The surface addressed here belongs to a RelE/StbE-family mRNA interferase toxin from Bdellovibrionales, the toxin half of a toxin-antitoxin pair. The chemical problem is one of mixture. Helical residues Ile29, Leu33 and Phe41 offer greasy patches, but they lie among lysines (Lys32, Lys36, Lys44) and acids (Glu26, Glu40, Asp48, Glu51), with Tyr45 and Tyr50 between the two characters. A binder has to cover the hydrophobic part without stranding charges or setting like against like.

The binder is an antibody Fv. Its residues carry the prefix H: or L: for the heavy or light chain, and residues without a prefix belong to the target. Numbering is sequential along each chain, not an antibody scheme. All structures, and the direction of every change in binding, come from computation; no experiment has tested them. Each design is compared with the reference, the best design so far.

Target sequence: MTQIRNTKKCKKRFKKDIERGLFSREDLIVLKLWAKEMEEFGPKYIEDSYEWRDHALERQWQGYRASCFSTSGRIIYKIIDEKTVEICEVERITPDHDYKK

Starting design, the first reference: VH: DVQLQESGPSLVKPSQTLSLTCSVTGDPVLSPHWSWIRKFPGNRLEYMGYVTLDGRTRYNPSLKSRISITRDTSKNQYYLDLNSVTTEDTATYYCANHILEYWGQGTLVTVSA VL: DIVLTQSPATLSVTPGNSVSLSCRASQSVDSFLHWYQQKSHESPRLLIKAASRRDSGIPSRFSGSGSGTDFTLSINSVETEDFGMYFCQQFKSSIHTFGGGTKLEIK

Co-folded model of the target and the binder:
Amino acid sequence: MTQIRNTKKCKKRFKKDIERGLFSREDLIVLKLWAKEMEEFGPKYIEDSYEWRDHALERQWQGYRASCFSTSGRIIYKIIDEKTVEICEVERITPDHDYKK
Amino acid sequence: DVQLQESGPSLVKPSQTLSLTCSVTGDPVLSPHWSWIRKFPGNRLEYMGYVTLDGRTRYNPSLKSRISITRDTSKNQYYLDLNSVTTEDTATYYCANHILEYWGQGTLVTVSA
Amino acid sequence: DIVLTQSPATLSVTPGNSVSLSCRASQSVDSFLHWYQQKSHESPRLLIKAASRRDSGIPSRFSGSGSGTDFTLSINSVETEDFGMYFCQQFKSSIHTFGGGTKLEIK
Repeated sequence: MTQIRNTKKCKKRFKKDIERGLFSREDLIVLKLWAKEMEEFGPKYIEDSYEWRDHALERQWQGYRASCFSTSGRIIYKIIDEKTVEICEVERITPDHDYKK
Repeated sequence: DVQLQESGPSLVKPSQTLSLTCSVTGDPVLSPHWSWIRKFPGNRLEYMGYVTLDGRTRYNPSLKSRISITRDTSKNQYYLDLNSVTTEDTATYYCANHILEYWGQGTLVTVSA
Repeated sequence: DIVLTQSPATLSVTPGNSVSLSCRASQSVDSFLHWYQQKSHESPRLLIKAASRRDSGIPSRFSGSGSGTDFTLSINSVETEDFGMYFCQQFKSSIHTFGGGTKLEIK
């Protein structure tokens, strides 16, 4: 099983975006399902899943991956290995593609 | 608890369209996608395809574009249309969530003249 | 398509004895394989998730093992309520496939 960890920056930004109404109820439910699947089945399942459209990022995001929770919404994370525990560290949850380059 | 219930006609004539509804209730009611599966006489199971929350679909190639899966998220309902049915489409039809954890009770559809 | 081959097709057992059911995949599915029980006139019941994890409420006499292409469902001390069909199902591909099933019946 994989442990999910959010960075301080991710937590702060996500909370602010929720307060601003930038996520639909549907978005939040899908994000919860993504987290459940990442914890239960791990990053290889997410990476291989057609529905998440999971893909590696490039340039300033080298080493990170993105999953799609809506048409425009992305979860940006990296996998920290591991020994006895595999960590999914979530760096950004963005509703609109708009992540800093 | 999540509850799924299939509904629709139990008898369909050859060449017609088989149309079924899956109603999802309970908590949680959403999944990344919802699936249709059928079980033929003789206990063979076939995964038919799915529709995502945002309306994207993917179908088993064996169904050759005869299949359409749609949804109405405001009603938490998911629909199966199977066109140009033959007696070989006689089966029990199930809806389920995307990793097949929760299944409906199933509905037998007989295709007969 | 990922083909799942279950063996044996039928397994006769006296209650109290233990059994193992085999599922072999035509290519690796990692650990993304479920086991189901289906009794007459019922929907499939999820037993084992992701090769080895019992679903909630499943008795401890059921266990799963394997990864890649070879998977086993074990039932220790079979009870009369355990008779019925058992299916494996891969979820590595978004177009899932099922094994042909093993019928567990009283000897």

### H:R58Y

The first design carries the mutation R58Y in CDR-H2, and it is a better predicted binder than the starting design. In the reference, H:Arg58 lies against Tyr50. H:Tyr58 keeps that contact and also reaches Glu51. Nearby, H:Pro32 gains contact with Ile29, H:His33 with Leu33, and the side chain of L:Ser94 hydrogen-bonds to the backbone of Tyr50; a hydrogen bond from H:His98 to Glu37 is lost. A neutral aromatic ring probably suits the neighbouring tyrosine better than a charged, flexible chain does. H:Tyr58 enters the reference.

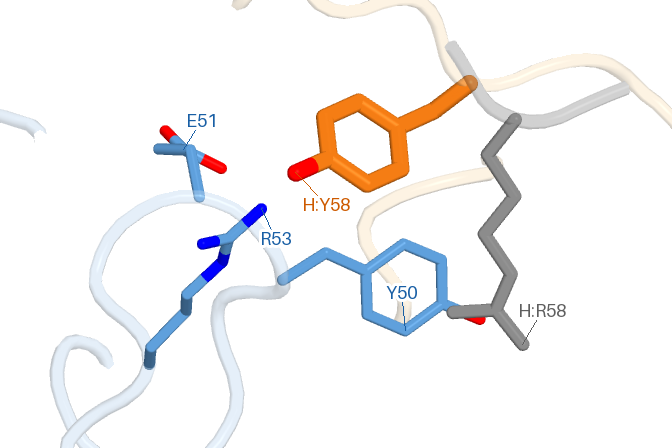
Close-up of H:R58Y with target residues Tyr50, Glu51 and Arg53; the old side chain is gray, the new one orange and the target's residues blue. Dashes in these pictures mark polar contacts in a single prediction; the discussion ignores those that don't recur across predictions.

### L:D30N

In CDR-L1, D30N replaces an acid with its neutral amide. The modelled interaction gets weaker, so the reference stands. L:Asp30 contacts Lys44 and forms a salt bridge with it, although it also sits near the like-charged Asp48. L:Asn30 has only slight contact with either residue. Losing the attraction to Lys44 may cost more than is gained by easing the repulsion from Asp48.

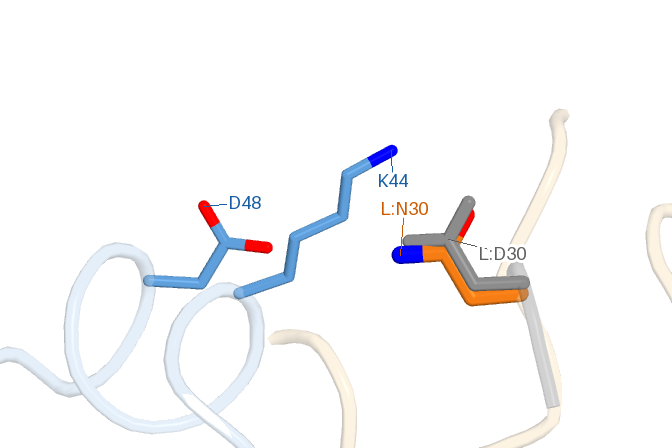
Close-up of L:D30N with target residues Lys44 and Asp48.

### L:A50V

The mutation A50V adds bulk to a small CDR-L2 residue, and this design is a poorer predicted binder; L:Ala50 is kept. Both alanine and valine rest on Phe41, and H:Ile99 even gains contact with that ring. Elsewhere, L:Arg53 loses its salt bridge with Glu40, and L:Ser94 no longer touches the Tyr50 side of the site. The larger side chain may disturb its neighbours, but the contacts do not settle which change matters.

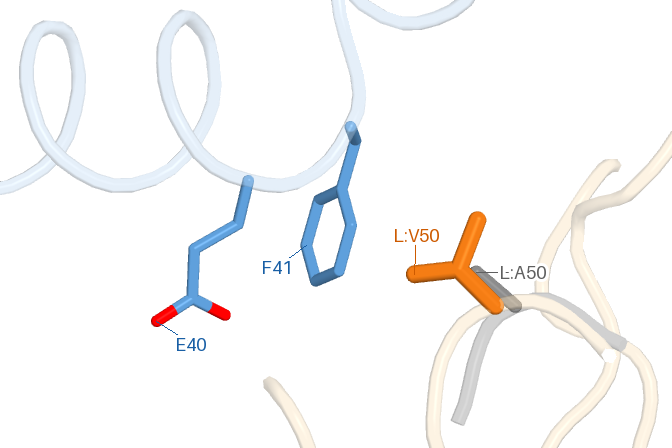
Close-up of L:A50V with target residues Glu40 and Phe41.

### H:S31A with H:I99Q

Two heavy-chain mutations arrive together, S31A in CDR-H1 and I99Q in CDR-H3. The pair is expected to help, and both become part of the reference. Residue H:31 has no lasting contact with the target as either serine or alanine. H:Ile99 only grazes Lys36, Glu37, Phe41 and Tyr45, whereas H:Gln99 settles against Phe41 and hydrogen-bonds to Tyr45. L:Ser93 also gains a hydrogen bond to Tyr50. Glutamine can pair with a polar group where isoleucine cannot, which is a plausible source of the gain, but the two mutations are not separated.

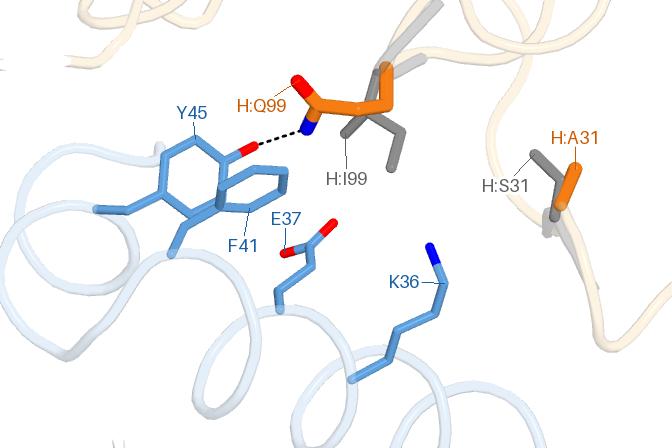
Close-up of H:I99Q and H:S31A with target residues Lys36, Glu37, Phe41 and Tyr45.

### L:I95W

At the CDR-L3 position L:95, I95W introduces a large aromatic ring. It is expected to hurt, and isoleucine remains. L:Ile95 only brushes Tyr50, while L:Trp95 makes a fuller contact with it. That local gain comes with losses around it: H:His33 leaves Glu51, H:Gln99 leaves Phe41, and the hydrogen bond between L:Ser93 and Tyr50 disappears. The likeliest reading is that the ring is too bulky for its surroundings.

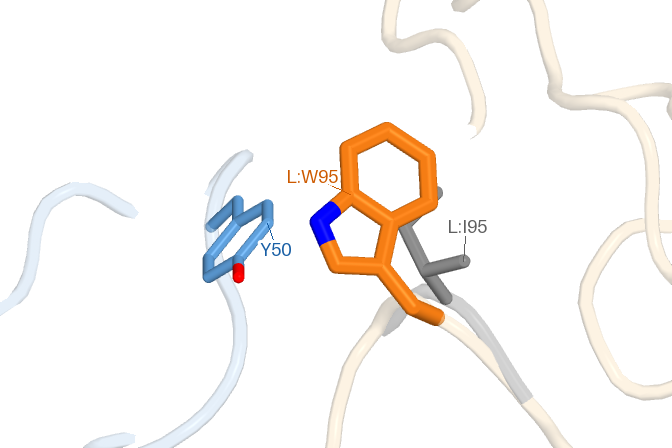
Close-up of L:I95W with target residue Tyr50.

### L:I95G

The same position is now taken the other way, with I95G removing the side chain altogether. This design is a far poorer predicted binder, and the reference is unchanged. The light contact with Tyr50 vanishes. On the heavy chain, H:Val29 and H:Pro32 lose Ile29, and H:His33 loses Leu33. Glycine offers no hydrophobic surface and makes the loop more flexible, which may be part of the cause; how the effect reaches the heavy chain is not evident from the contacts.

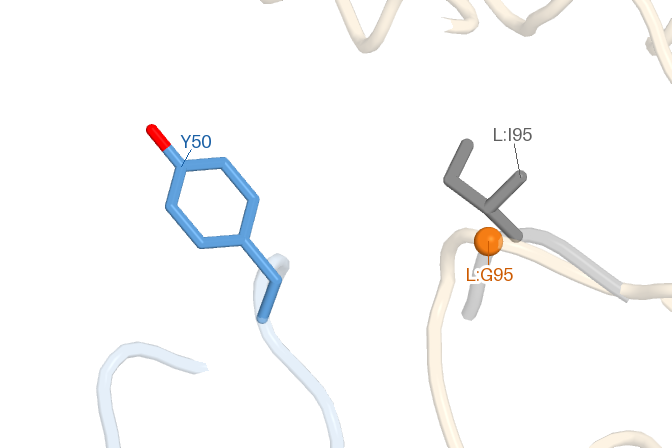
Close-up of L:I95G with target residue Tyr50.

### H:P32A

P32A trims a CDR-H1 proline to alanine. The result is a better predicted binder, and H:Ala32 joins the reference. H:Pro32 sits against Ile29 and Leu33; H:Ala32 only skims them. The rest of the loop rearranges: H:Pro28 takes up Ile29, H:Val29 exchanges Ile29 for Leu33, and H:Leu30 reaches Lys36, while H:His33 gives up Glu51. A smaller, less rigid residue may let the loop settle more favourably, so that its neighbours supply the contact that proline gave.

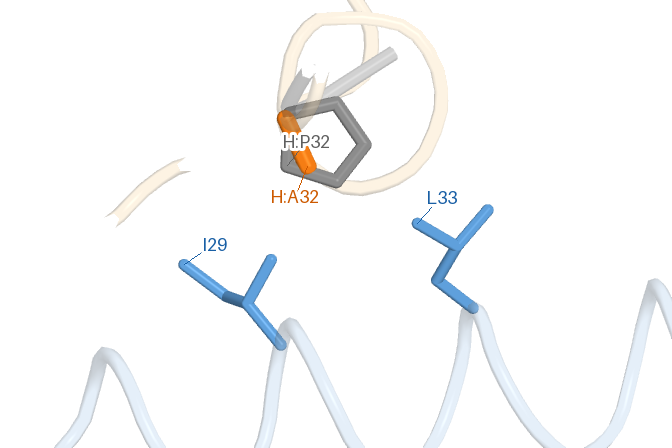
Close-up of H:P32A with target residues Ile29 and Leu33.

### L:D30S

Position L:30 is tested again, this time with D30S. The predicted binding is about the same, and aspartate stays in the reference. Here L:Asp30 touches Lys44 and lies near Asp48, but it no longer forms a distinct salt bridge. L:Ser30 has no lasting contact, and the hydrogen bond from L:Ser93 to Tyr50 is lost too. Attraction to Lys44 and repulsion from Asp48 may roughly cancel. Why serine is tolerated when asparagine was not remains unclear, though the two were compared with different references.

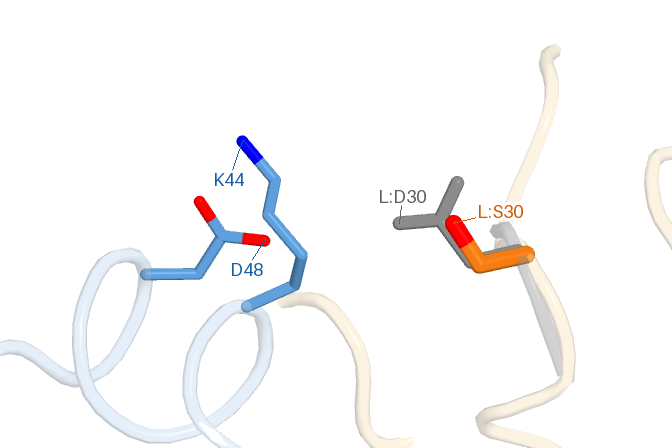
Close-up of L:D30S with target residues Lys44 and Asp48.

### H:Y50N with L:S94I

This design combines Y50N in CDR-H2 with S94I in CDR-L3. Together they make the modelled interaction weaker, and neither is kept. H:Tyr50 both hydrogen-bonds to Glu51 and lies against it; H:Asn50 does neither. L:Ser94 loses its side-chain hydrogen bond to the backbone of Tyr50, although L:Ile94 covers Tyr50 and Glu51. H:His98 gains a hydrogen bond to Glu51, and L:Ser93 loses one to Tyr50. Asparagine is probably too short to replace the tyrosine, but the share of each mutation is unknown.

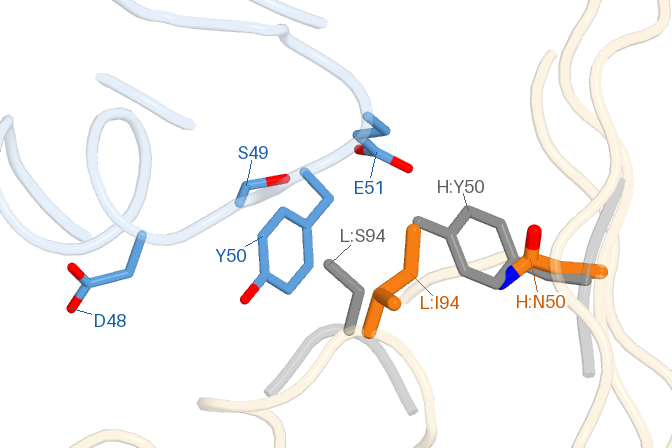
Close-up of L:S94I and H:Y50N with target residues Asp48, Ser49, Tyr50 and Glu51.

### H:Y58R

Y58R restores the arginine of the starting design, now among the other accepted mutations. It is a poorer predicted binder, so H:Tyr58 stays. H:Arg58 still rests on Tyr50 but gives up Glu51. L:Ser94 loses all its listed contact with Tyr50, including the hydrogen bond to its backbone, and L:Ser93 loses its own bond there; H:His98 picks up one to Glu51. The reversal agrees with the earlier exchange at this position and again suggests that an aromatic side chain fits best beside Tyr50.

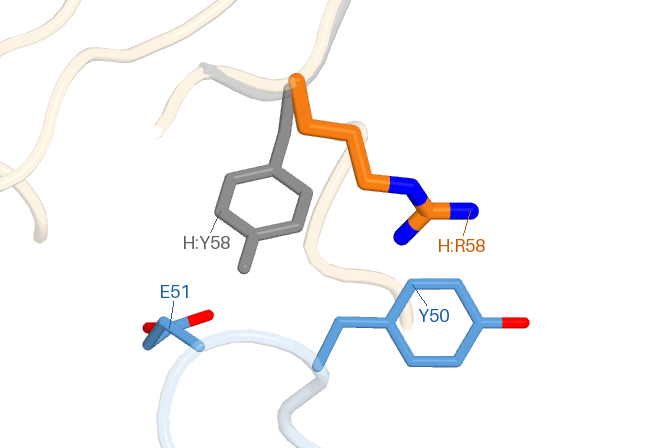
Close-up of H:Y58R with target residues Tyr50 and Glu51.

### H:Y50I

With Y50I, H:50 changes alone, from tyrosine to a purely hydrophobic side chain. The mutation is expected to hurt and is not carried forward. H:Tyr50 has its hydrogen bond and close contact with Glu51; H:Ile50 barely reaches that residue. New hydrogen bonds from H:Asp54 to the backbone of Thr71 and from H:His98 to Glu37 do not make up the difference, and the one from L:Ser93 to Tyr50 is lost. Isoleucine has no polar group to offer an acid, which likely explains much of the penalty.

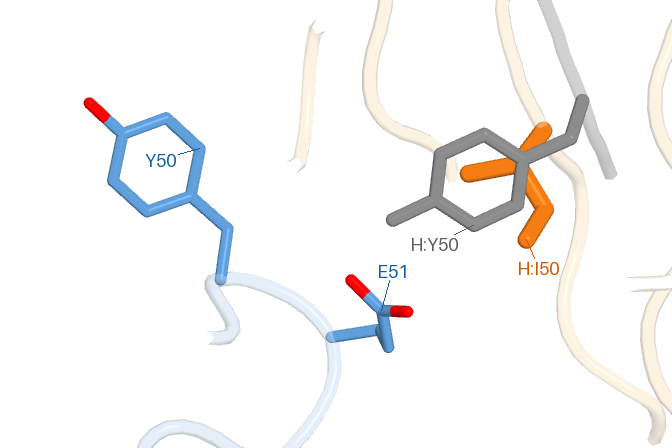
Close-up of H:Y50I with target residues Tyr50 and Glu51.

### L:R53V

In CDR-L2, R53V removes a positive charge that faces an acid. Even so, predicted binding hardly moves, and arginine is retained. L:Arg53 forms a salt bridge with Glu40, lies against it and hydrogen-bonds to its backbone; L:Val53 makes no lasting contact at all. The lost contacts would suggest a penalty, yet none appears. One possible reason is that freeing the charged groups from water costs about as much as their pairing returns.

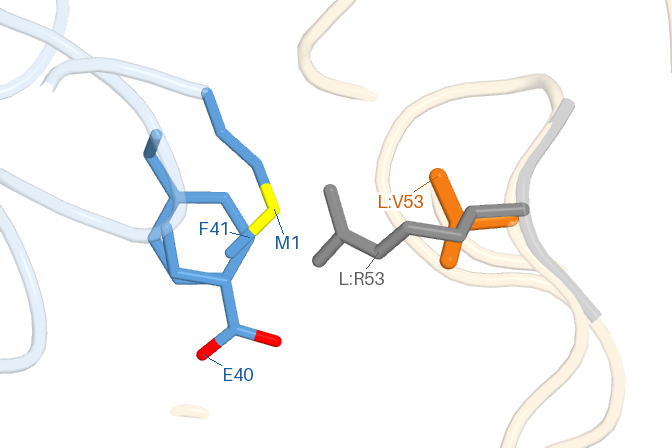
Close-up of L:R53V with target residues Met1, Glu40 and Phe41.

### H:H98R

H98R places a full positive charge in CDR-H3. This design is neither better nor worse in prediction, and histidine remains. H:His98 makes only glancing contact with Tyr45 and Glu51, while H:Arg98 forms a salt bridge with Glu51. In the same model L:Ser93 loses its hydrogen bond to Tyr50. The new charge pair may simply be offset by that loss and by the cost of burying charge.

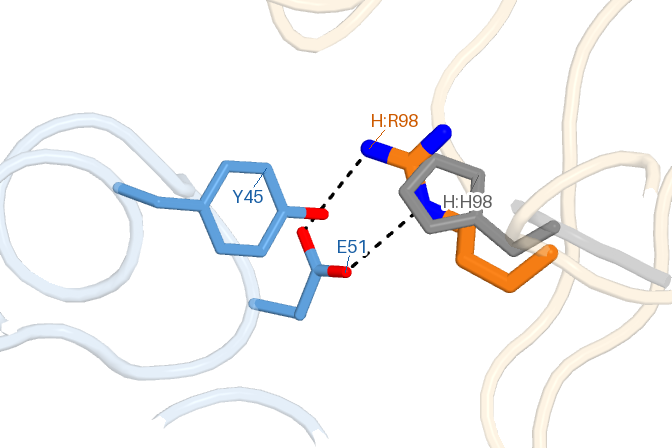
Close-up of H:H98R with target residues Tyr45 and Glu51.

### L:D30R with L:F91R

Two light-chain mutations, D30R and F91R, bring in two arginines. The design is a poorer predicted binder, and both are dropped. L:Arg30 bridges to Asp48 but now sits near the like-charged Lys44. L:Phe91 covers Phe41 and Tyr45; L:Arg91 instead forms salt bridges with Glu37 and Glu51 and a hydrogen bond to Tyr45, leaving Phe41. H:Gln99 also leaves Phe41, though L:Lys49 moves onto it. The new charge pairs may not repay the lost aromatic cover, but the two mutations cannot be judged separately.

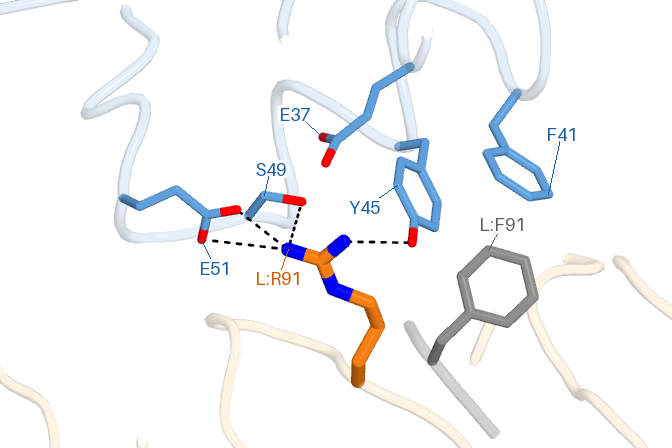
Close-up of L:F91R with target residues Glu37, Phe41, Tyr45, Ser49 and Glu51.

### H:H98I

Position H:98 returns with H98I, a hydrophobic replacement. The modelled interaction weakens, and histidine is kept. H:Ile98 lies more fully against Glu51 than H:His98 does, but H:Tyr50 loses its hydrogen bond to that same acid and H:Tyr58 loses its contact there. H:Pro28 also leaves Ile29, while H:Gln99 gains a hydrogen bond to Glu37. A greasy side chain is a poor partner for a carboxylate, and here it seems to come at the expense of better ones.

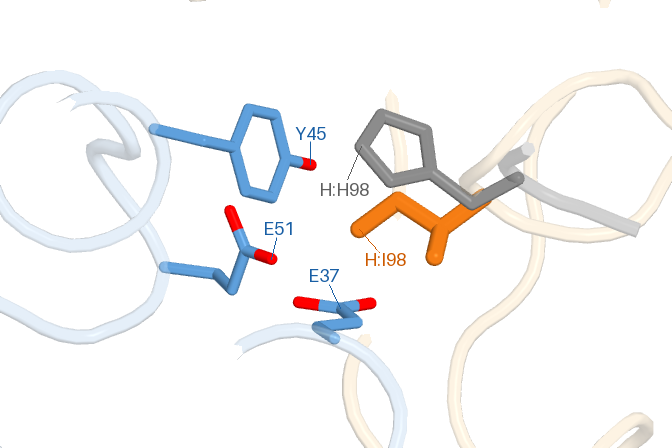
Close-up of H:H98I with target residues Glu37, Tyr45 and Glu51.

### H:A32G with H:R56L

The last design joins A32G in CDR-H1 to R56L in CDR-H2. It is expected to hurt, and the reference keeps H:Ala32 and H:Arg56. H:Gly32 loses the slight touch on Ile29 and Leu33. H:Arg56 hydrogen-bonds through its side chain to the backbone of Glu51, despite the nearby positive Arg53; H:Leu56 makes no lasting contact. H:Pro28 and H:Leu30 shift toward Arg25 and Glu26, and H:Val29 leaves Lys32 and Leu33. Extra loop flexibility and the lost hydrogen bond are both plausible causes, and they are not separated.

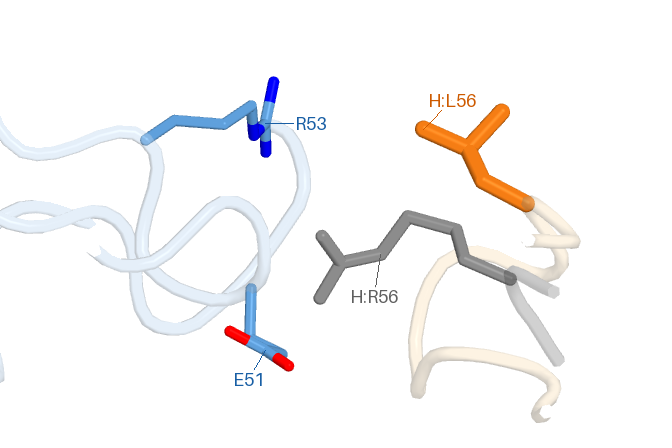
Close-up of H:R56L with target residues Glu51 and Arg53.

### The final design

The best design is therefore the reference that holds H:R58Y, H:S31A, H:I99Q and H:P32A. It is a far better predicted binder than the starting design.

Final design: VH: DVQLQESGPSLVKPSQTLSLTCSVTGDPVLAAHWSWIRKFPGNRLEYMGYVTLDGRTYYNPSLKSRISITRDTSKNQYYLDLNSVTTEDTATYYCANHQLEYWGQGTLVTVSA VL: DIVLTQSPATLSVTPGNSVSLSCRASQSVDSFLHWYQQKSHESPRLLIKAASRRDSGIPSRFSGSGSGTDFTLSINSVETEDFGMYFCQQFKSSIHTFGGGTKLEIK

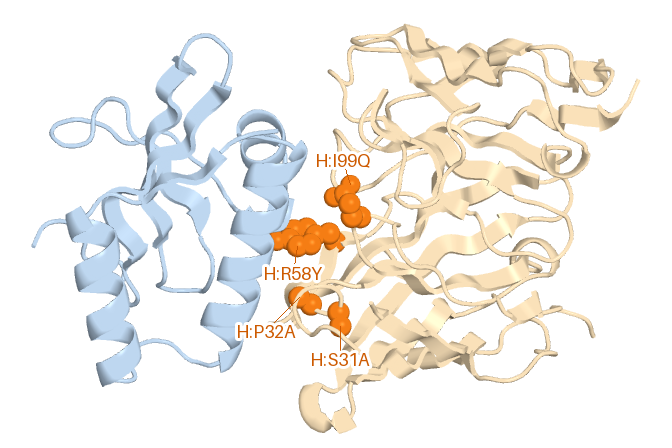
The whole final complex, with the target in pale blue, the binder in pale orange and the side chains that differ from the start as orange spheres.

### What this target wants from a binder

The predictions favor aromatic side chains in CDR-H2 around Tyr50 and Glu51. Tyrosine at H:58 is preferred to arginine in both directions of exchange. Tyrosine at H:50, which can both cover Glu51 and hydrogen-bond to it, is preferred to isoleucine, and the asparagine result agrees, though it came with a second mutation.

Over Ile29 and Leu33, CDR-H1 does best with a small residue at H:32, where alanine improves on proline and leaves the contact to H:Pro28, H:Val29 and H:Leu30. Glycine may go too far, but it was tried only alongside the loss of H:Arg56. Near Phe41 and Tyr45, a side chain that is both polar and able to lie on a ring, such as H:Gln99, looks favorable, with the caution that it arrived with H:S31A. L:Phe91 probably belongs to the same aromatic cover, and L:Ala50 is better left small.

At L:95 a mid-sized hydrophobic residue is favored: tryptophan is too much, and glycine is much the worst choice. At H:98, histidine and arginine are equally acceptable, but isoleucine is not.

Charge is the least reliable guide. Removing the L:Arg53 pairing with Glu40 costs nothing in prediction, and adding one from H:98 to Glu51 gains nothing. L:30 accepts serine but not asparagine, so no simple charge rule holds there. The predictions advise against oversized or absent side chains at L:95, against purely greasy ones facing Glu51 from H:50 or H:98, and against counting on a new salt bridge to improve binding by itself.